# Reading a nanobody interface with plant Rpn6

The starting design is a 119-residue nanobody (VHH). Its target is a malvid protein annotated as containing the N-terminal domain of Rpn6, a regulatory subunit of the 26S proteasome.

Target sequence: MSSSYLPATTDSIAQALEASNRSDSISILYRVLDDPSSSPDALRIKEQAITNLSDYLREENRAQDLCNLLTVETLLFTDSQGKNCQNCQGNY

Starting nanobody: QVQLVESGGGLVQAGGSLRLSCAASGITISNYAIGWYRQAPGKERELVAGIIISLGRTYYADSVKGRFTISRDNAKNTVYLQMNSLKPEDTAVYYCAAISEYDPGYRYWGQGTQVTVSS

Residues are numbered sequentially along each chain, without an antibody numbering scheme. All structures and effects described here come from computational modelling and comparison of the modelled interfaces, not from measurement.

The nanobody meets the target with both its framework and its binding loops, the CDRs. Framework Leu47 and CDR2 Tyr59 lie against the target's helical Leu75 and Leu76. In CDR3, Ile99 and Pro104 cover target Thr71 and Thr74, while Arg107 hydrogen-bonds to the backbone of Thr74 and Phe77. Framework Asp62 and Lys65 form hydrogen bonds with the target loop from Pro36 to Ser39.

Each variant is built on the incumbent, the best design so far, and compared with it. Mutations are always in the nanobody and carry forward only when a variant becomes the incumbent.

## 1. Y59L

What happens when CDR2 Tyr59 becomes leucine?

Prediction: Y59L is expected to be a much weaker binder. Tyr59 rests on target Leu75 and Leu76, whereas the variant has no reliable placement on the target. Leucine is hydrophobic too, but may lack the reach and flat face needed to cover this pair.

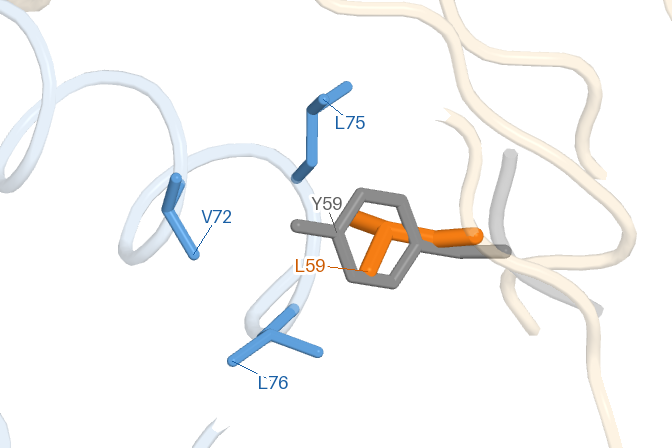
Y59L beside target Val72, Leu75 and Leu76, with the old side chain gray, the new one orange and target residues blue. Only one of the repeated predictions is pictured each time, with dashes for its possible hydrogen bonds; the text counts only contacts that most of the models share.

## 2. I34F

How does phenylalanine compare with CDR1 Ile34?

Prediction: I34F is predicted to leave binding about the same, so Ile34 stays. Both residues only graze target Leu75. This position usually points into the nanobody's core, which may explain why a larger ring adds nothing.

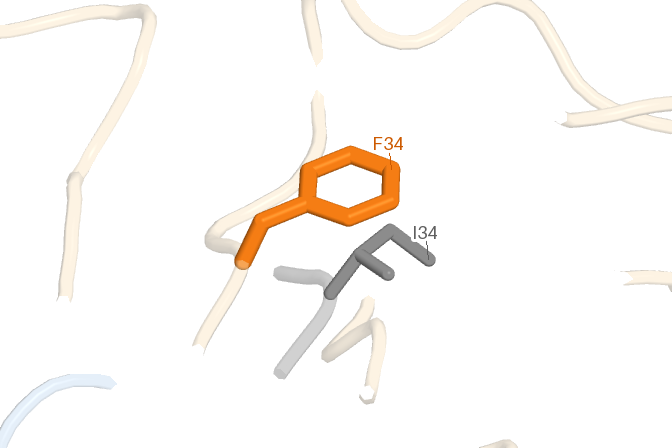
I34F, with no target residue near enough to be drawn.

## 3. G35K

What does lysine do in place of CDR1 Gly35?

Prediction: G35K is predicted to destabilize the complex severely. Gly35 sits at the edge of contact with target Leu75, and with lysine the nanobody finds no convincing pose. A long, charged side chain probably fits poorly so close to this leucine.

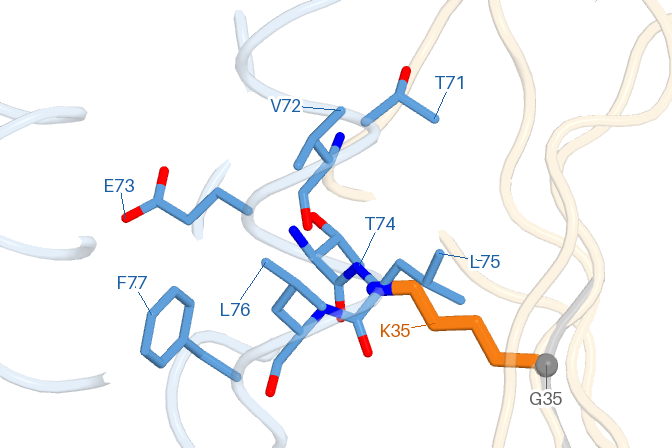
G35K laid onto the incumbent's pose, near target residues Thr71 through Phe77.

## 4. G105T

What follows from replacing CDR3 Gly105 with threonine?

Prediction: No appreciable change in binding is expected, and Gly105 is retained. Glycine brushes target Thr74 and Gln81 through Lys83, while threonine brushes Thr74 and Asn87 through Gln89. One set of marginal contacts replaces another.

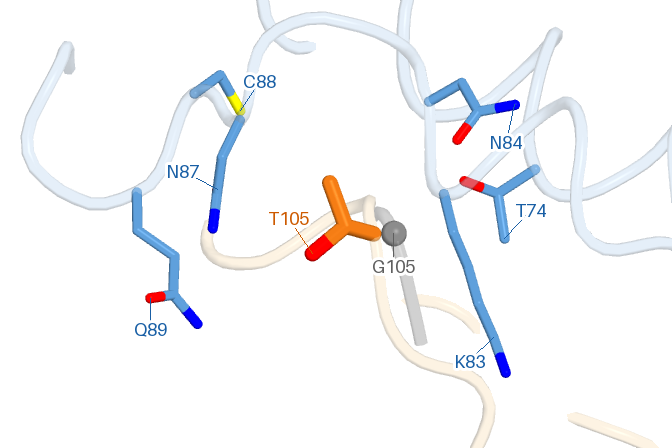
G105T near target Thr74, Lys83, Asn87, Cys88 and Gln89.

## 5. I52V+G56D+R57F

How do these three CDR2 mutations fare together?

Prediction: The variant is expected to be a stronger binder and becomes the incumbent. Ile52 only skims target Thr71, Val72 and Leu75, but Val52 settles against Val72. Arg57 grazes target Asp34, whereas Phe57 covers Val72 and Leu76. Neither Gly56 nor Asp56 makes a lasting contact.

The pose also shifts. Nanobody Ser54 gains a hydrogen bond to target Asn68, and Leu55 leans on the same residue. Nanobody Tyr37 trades Leu75 and Thr78 for Ser80, and Leu47 leaves Leu76. Better burial of the hydrophobic helix face plausibly explains the gain, though this variant cannot assign it to one mutation.

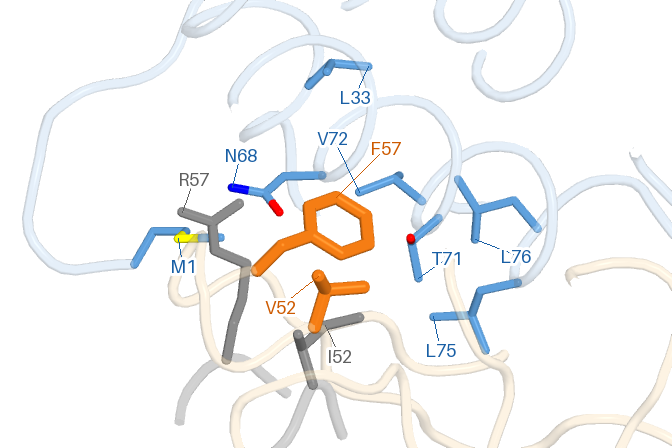
I52V and R57F near target Leu33, Asn68, Thr71, Val72, Leu75 and Leu76.

## 6. R107S

What is the effect of serine at CDR3 Arg107?

Prediction: R107S is predicted to weaken binding sharply. In the incumbent, Arg107 hydrogen-bonds to target Thr78 and the backbone of Thr74 and Asp79, and lies against Ser80. No dependable pose emerges with serine, which is probably too short to bridge the helix and the following loop.

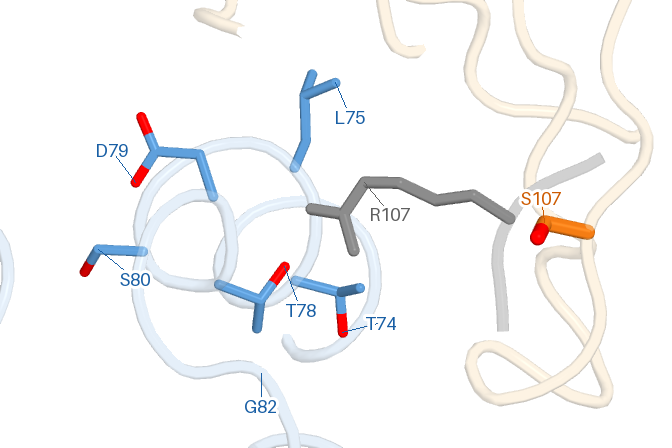
R107S near target Thr74, Thr78, Asp79 and Ser80.

## 7. G105H

How does histidine fare at CDR3 Gly105?

Prediction: G105H is expected to be a far weaker binder. Gly105 now lightly touches target Asn84 and Cys85, and the variant cannot be placed with confidence. The ring may crowd this segment or disturb the CDR3 turn. Threonine was tolerated here, but it is smaller and was tried in the earlier pose.

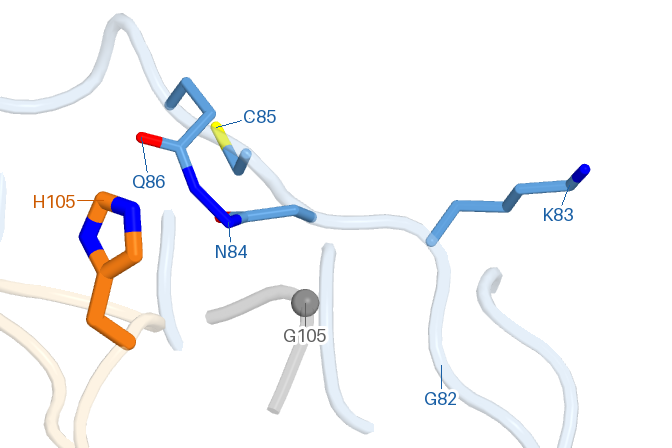
G105H laid onto the incumbent's pose, near target residues Gly82 through Gln86.

## 8. V52T+D56I+T58M

What comes of this set of CDR2 substitutions?

Prediction: Together they are predicted to destabilize the complex greatly, leaving no well-defined pose. Of the original residues, only Val52 has a steady contact, with target Val72. Threonine would bring a hydroxyl to that hydrophobic spot, but Ile56 and Met58 could also be responsible.

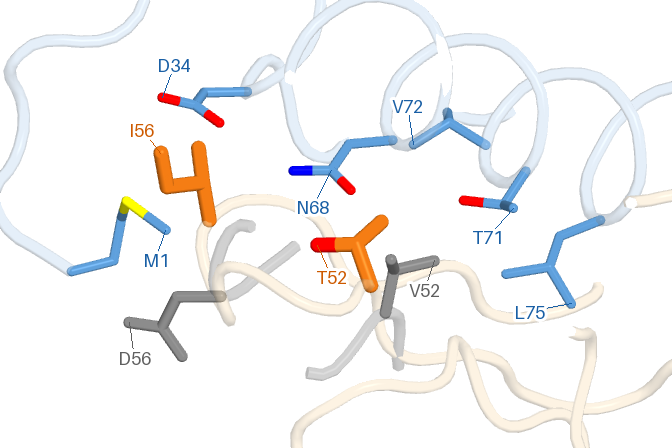
V52T and D56I near target Asp34, Asn68, Thr71, Val72 and Leu75.

## 9. L55F+Y102H+D103Y

What happens when one CDR2 mutation accompanies two in CDR3?

Prediction: A weaker binder is expected. Leu55 lies against target Asn68, while Phe55 meets Tyr30 and Val72 instead. His102 loses the faint touch of Tyr102 on target Gln64, and Tyr103 skims Gln89 and Gly90 where Asp103 had no steady partner. Nanobody Leu47 also regains Leu76. These contacts do not clearly explain the decline.

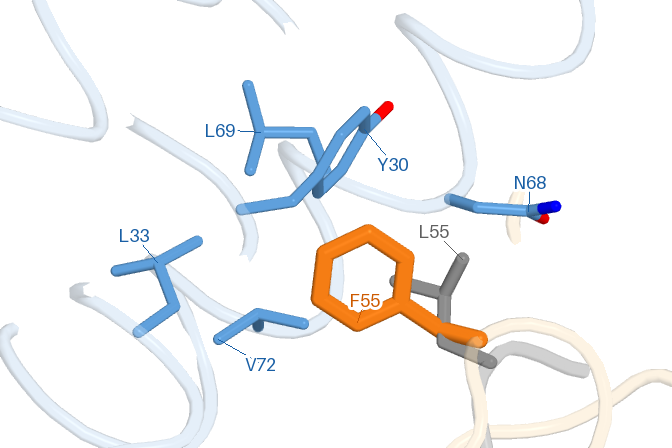
L55F near target Tyr30, Leu33, Asn68, Leu69 and Val72.

## 10. G50D

What does aspartate do at CDR2 Gly50?

Prediction: G50D is predicted to weaken binding drastically. Gly50 just reaches target Leu75, and the variant has no credible docking position. As at position 35, the likely difficulty is added bulk and charge beside a hydrophobic side chain.

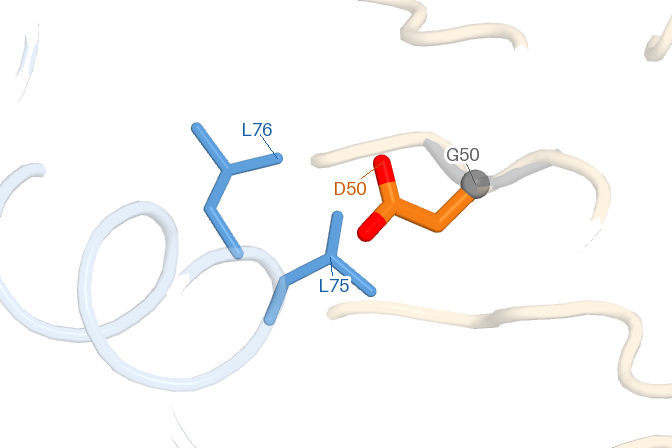
G50D laid onto the incumbent's pose, beside target Leu75 and Leu76.

## 11. V52I

What if CDR2 Val52 returns to isoleucine?

Prediction: The reversion is expected to be a much weaker binder. Val52 fits against target Val72, but isoleucine leaves the pose unresolved. Since the starting design accommodates Ile52, the preference seems to depend on context: with Phe57 and the shifted pose, there may be no room for an extra carbon.

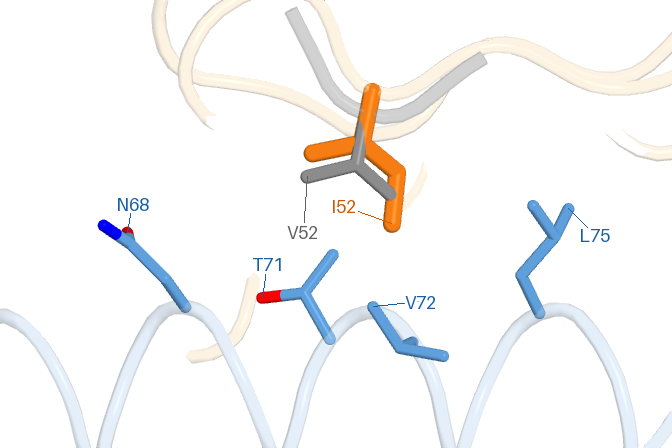
V52I near target Asn68, Thr71, Val72 and Leu75.

## 12. A33V+I51K+I99F

What results from one mutation in each CDR?

Prediction: Severe destabilization of the complex is predicted. CDR1 Ala33 grazes target Thr71, CDR2 Ile51 grazes Leu75, and CDR3 Ile99 sits on Thr74 and Leu75. The variant has no trustworthy pose. Larger side chains may crowd the helix, or Lys51 may disturb a normally buried position, and these causes cannot be separated.

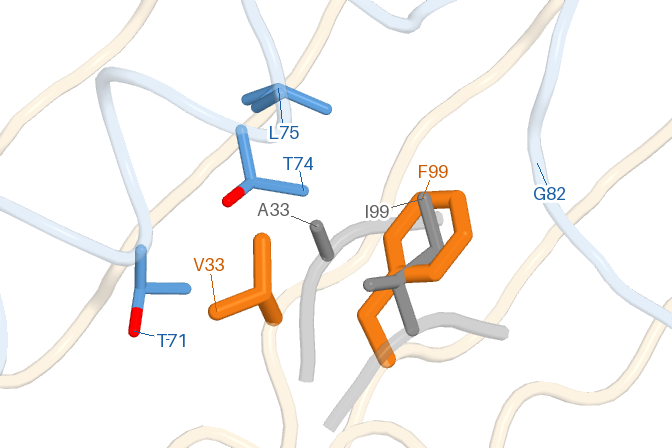
I99F and A33V near target Thr71, Thr74, Leu75 and Gly82.

## 13. D56Y+Y59W+P104L

How do two CDR2 aromatics combine with a CDR3 leucine?

Prediction: This variant is expected to be a far weaker binder. In the incumbent, Tyr59 contacts target Ser38 and Leu76, Pro104 contacts Thr74, and Asp56 has no steady partner. After mutation, the modelled placement is unreliable. Tryptophan's bulk and the loss of proline's rigidity are both possible causes.

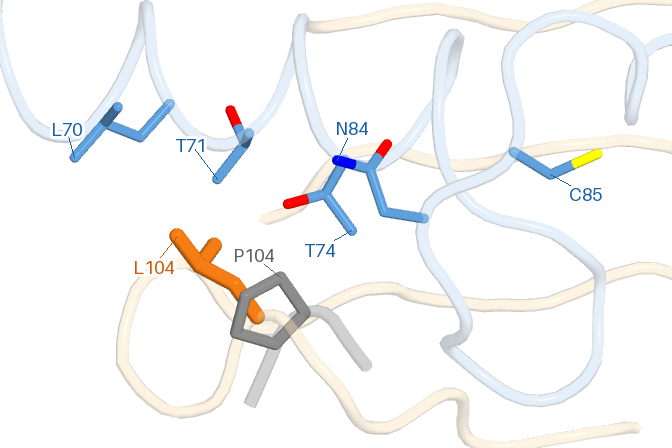
P104L near target Leu70, Thr71, Thr74, Asn84 and Cys85.

## 14. L55E

What is the effect of glutamate at CDR2 Leu55?

Prediction: L55E is predicted to weaken binding greatly. Leu55 rests on target Asn68, and glutamate yields no settled pose. Although asparagine is polar, its neighbours Leu69 and Val72 are hydrophobic, and nearby Asp65 could repel a negative charge.

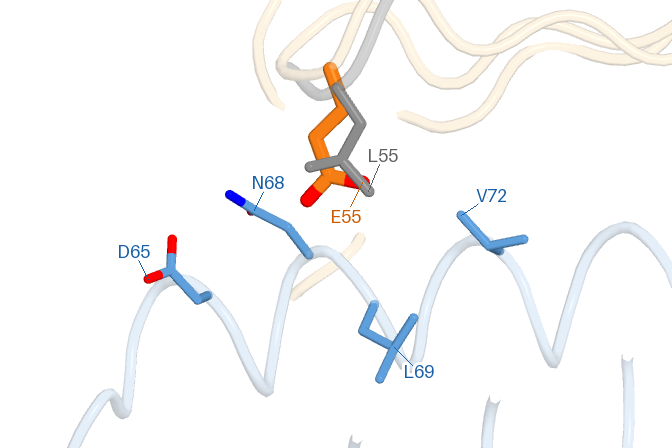
L55E laid onto the incumbent's pose, near target Asp65, Asn68, Leu69 and Val72.

## 15. Y59F+E101F+D103G

What happens with phenylalanines in CDR2 and CDR3, plus a CDR3 glycine?

Prediction: The combination is predicted to destabilize the complex markedly, and no clear pose remains. Tyr59, which contacts target Ser38 and Leu76, loses its hydroxyl. Glu101 loses the group that hydrogen-bonds to target Gln64. Asp103 has no steady contact, but glycine could loosen the loop. No single mutation can be blamed.

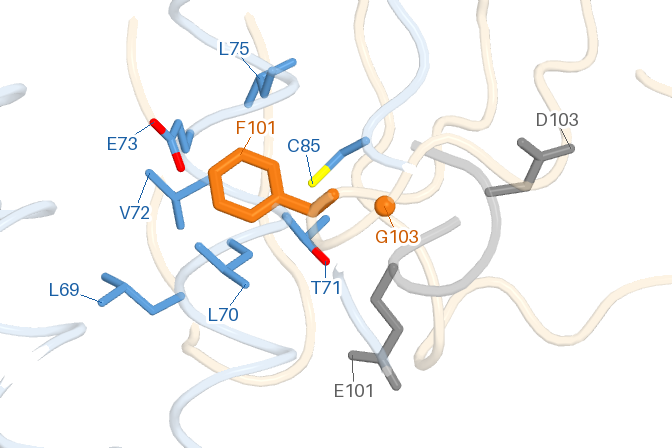
E101F and D103G laid onto the incumbent's pose, near target Leu69 through Glu73, Leu75 and Cys85.

## 16. L55S

How does serine compare with CDR2 Leu55?

Prediction: L55S is expected to be a much weaker binder. Leucine's contact with target Asn68 gives way to an uncertain pose. Serine is uncharged, so repulsion cannot explain both this result and L55E. The loss of leucine's hydrophobic bulk fits both.

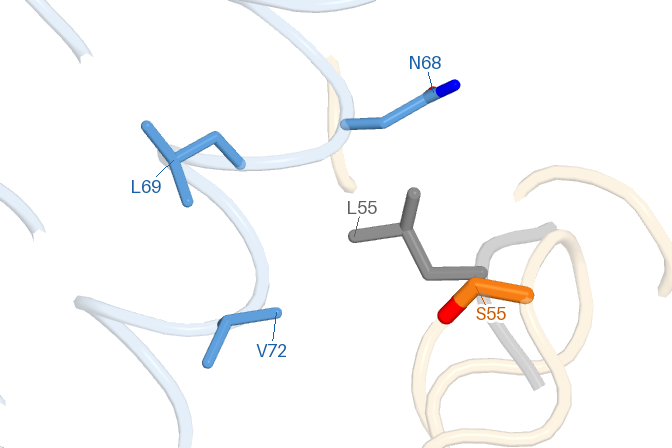
L55S laid onto the incumbent's pose, near target Asn68, Leu69 and Val72.

## 17. E101N

What does asparagine do in place of CDR3 Glu101?

Prediction: E101N is predicted to strengthen binding, and the variant becomes the incumbent. Glu101 hydrogen-bonds to target Gln64, whereas Asn101 lies against Leu70. A shorter, neutral side chain may sit more comfortably beside the helix, outweighing the lost hydrogen bond.

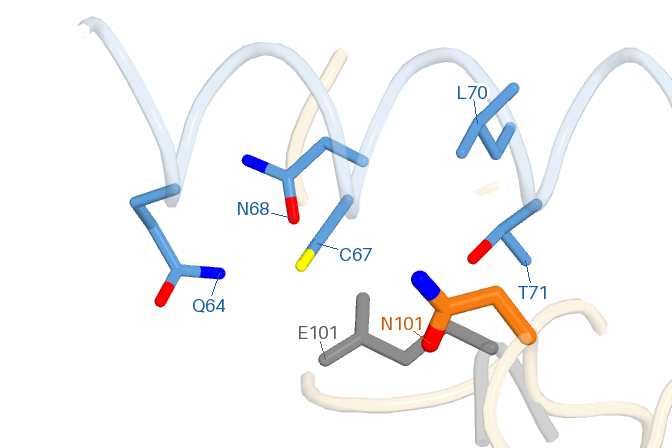
E101N near target Gln64, Cys67, Asn68, Leu70 and Thr71.

## 18. A33G+F57I+R107L

How do smaller side chains in all three CDRs fare?

Prediction: They are predicted to weaken binding substantially. Ala33 now contacts target Leu75, but Gly33 only brushes Thr71. Phe57 covers Val72 and Leu76, while Ile57 merely skims Leu33 and Asp34. Leu107 touches Thr74 and Thr78 but lacks arginine's hydrogen bonds to Thr78 and Asp79.

The pose shifts, giving nanobody Tyr37, Leu47 and Tyr59 new contacts with the helix. Meanwhile Lys65 loses target Ser38, Asn101 loses Leu70 and Trp109 loses Ser80. The gains apparently cannot offset these combined losses.

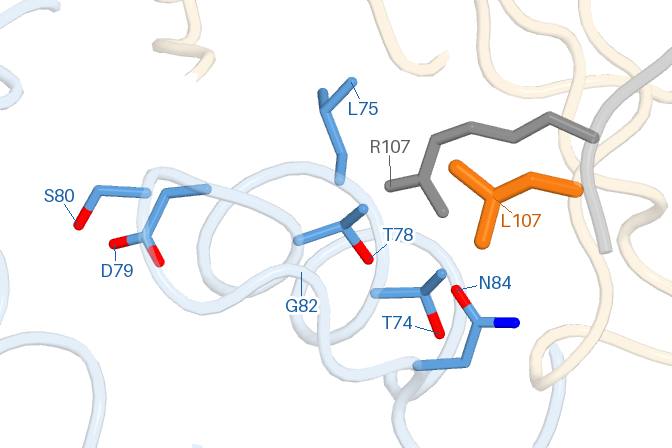
R107L near target Thr74, Leu75, Thr78, Asp79 and Ser80.

## 19. F57W+P104H+R107Y

What follows from new aromatic rings in CDR2 and CDR3?

Prediction: A far weaker binder is expected. Trp57 keeps the contacts of Phe57 with target Val72 and Leu76 and adds Leu33, including a hydrogen bond to its backbone. However, His104 loses proline's contact with Thr74, and nanobody Val52 loses Thr71. Tyr107 touches Thr74 and bonds to its backbone, giving up arginine's hold on Thr78 through Ser80. The CDR3 losses are a plausible cause, though they are not isolated.

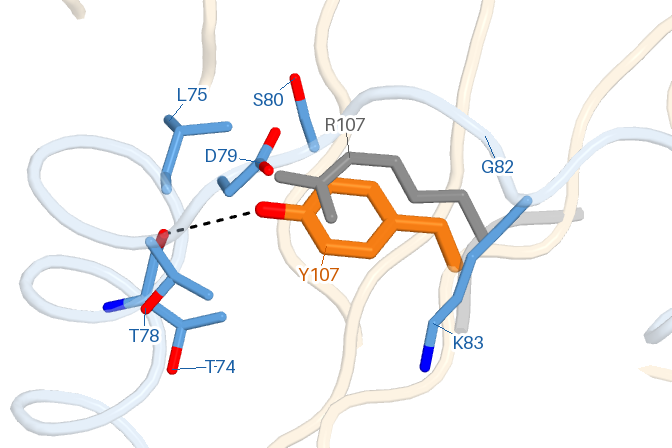
R107Y near target Thr74, Leu75, Thr78, Asp79 and Ser80.

## The resulting design

The best design is variant 17, carrying I52V+G56D+R57F+E101N. It is expected to be a much stronger binder than the starting nanobody, although its modelled interface is only moderately confident.

Final nanobody: QVQLVESGGGLVQAGGSLRLSCAASGITISNYAIGWYRQAPGKERELVAGIVISLDFTYYADSVKGRFTISRDNAKNTVYLQMNSLKPEDTAVYYCAAISNYDPGYRYWGQGTQVTVSS

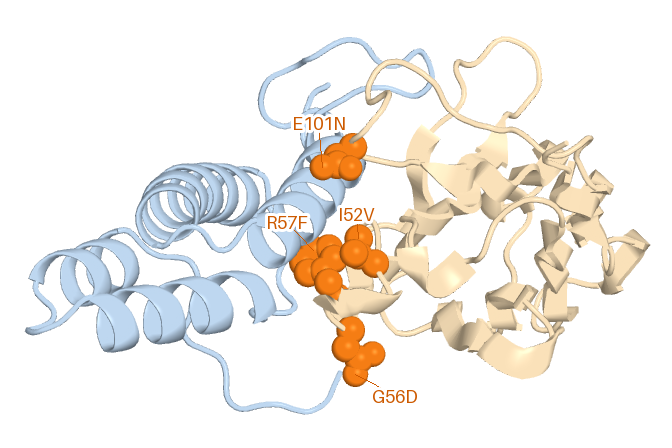
The final complex, with the target pale blue, the nanobody pale orange and side chains that differ from the start as orange spheres.

## What this target wants from a binder

The predictions favor closely fitted hydrophobic cover for the target helix from Asn68 to Leu76. In the nanobody, that means a compact Val52 against Thr71 and Val72, an aromatic Phe57 over Val72 and Leu76, Tyr59 beside Leu76, and a nonpolar Leu55 at Asn68. Ala33, Leu47 and Ile99 surround target Leu75, and Pro104 rests on Thr74. At position 101, neutral asparagine beside Leu70 is preferred to glutamate.

Polar contacts hold the flanking loops. Nanobody Arg107 supplies the reach and hydrogen-bond donors for target Thr78 and Asp79, and every variant replacing it is predicted to be much weaker. Framework Tyr37, Arg45 and Trp109 gather around target Ser80, while Tyr60, Asp62 and Lys65 hydrogen-bond to Ser38.

The predictions disfavor bulky charged residues at nanobody Gly35 and Gly50, histidine at Gly105, polar replacements for Leu55, and leucine at Tyr59. Even an extra carbon at Val52 is best avoided in the final pose.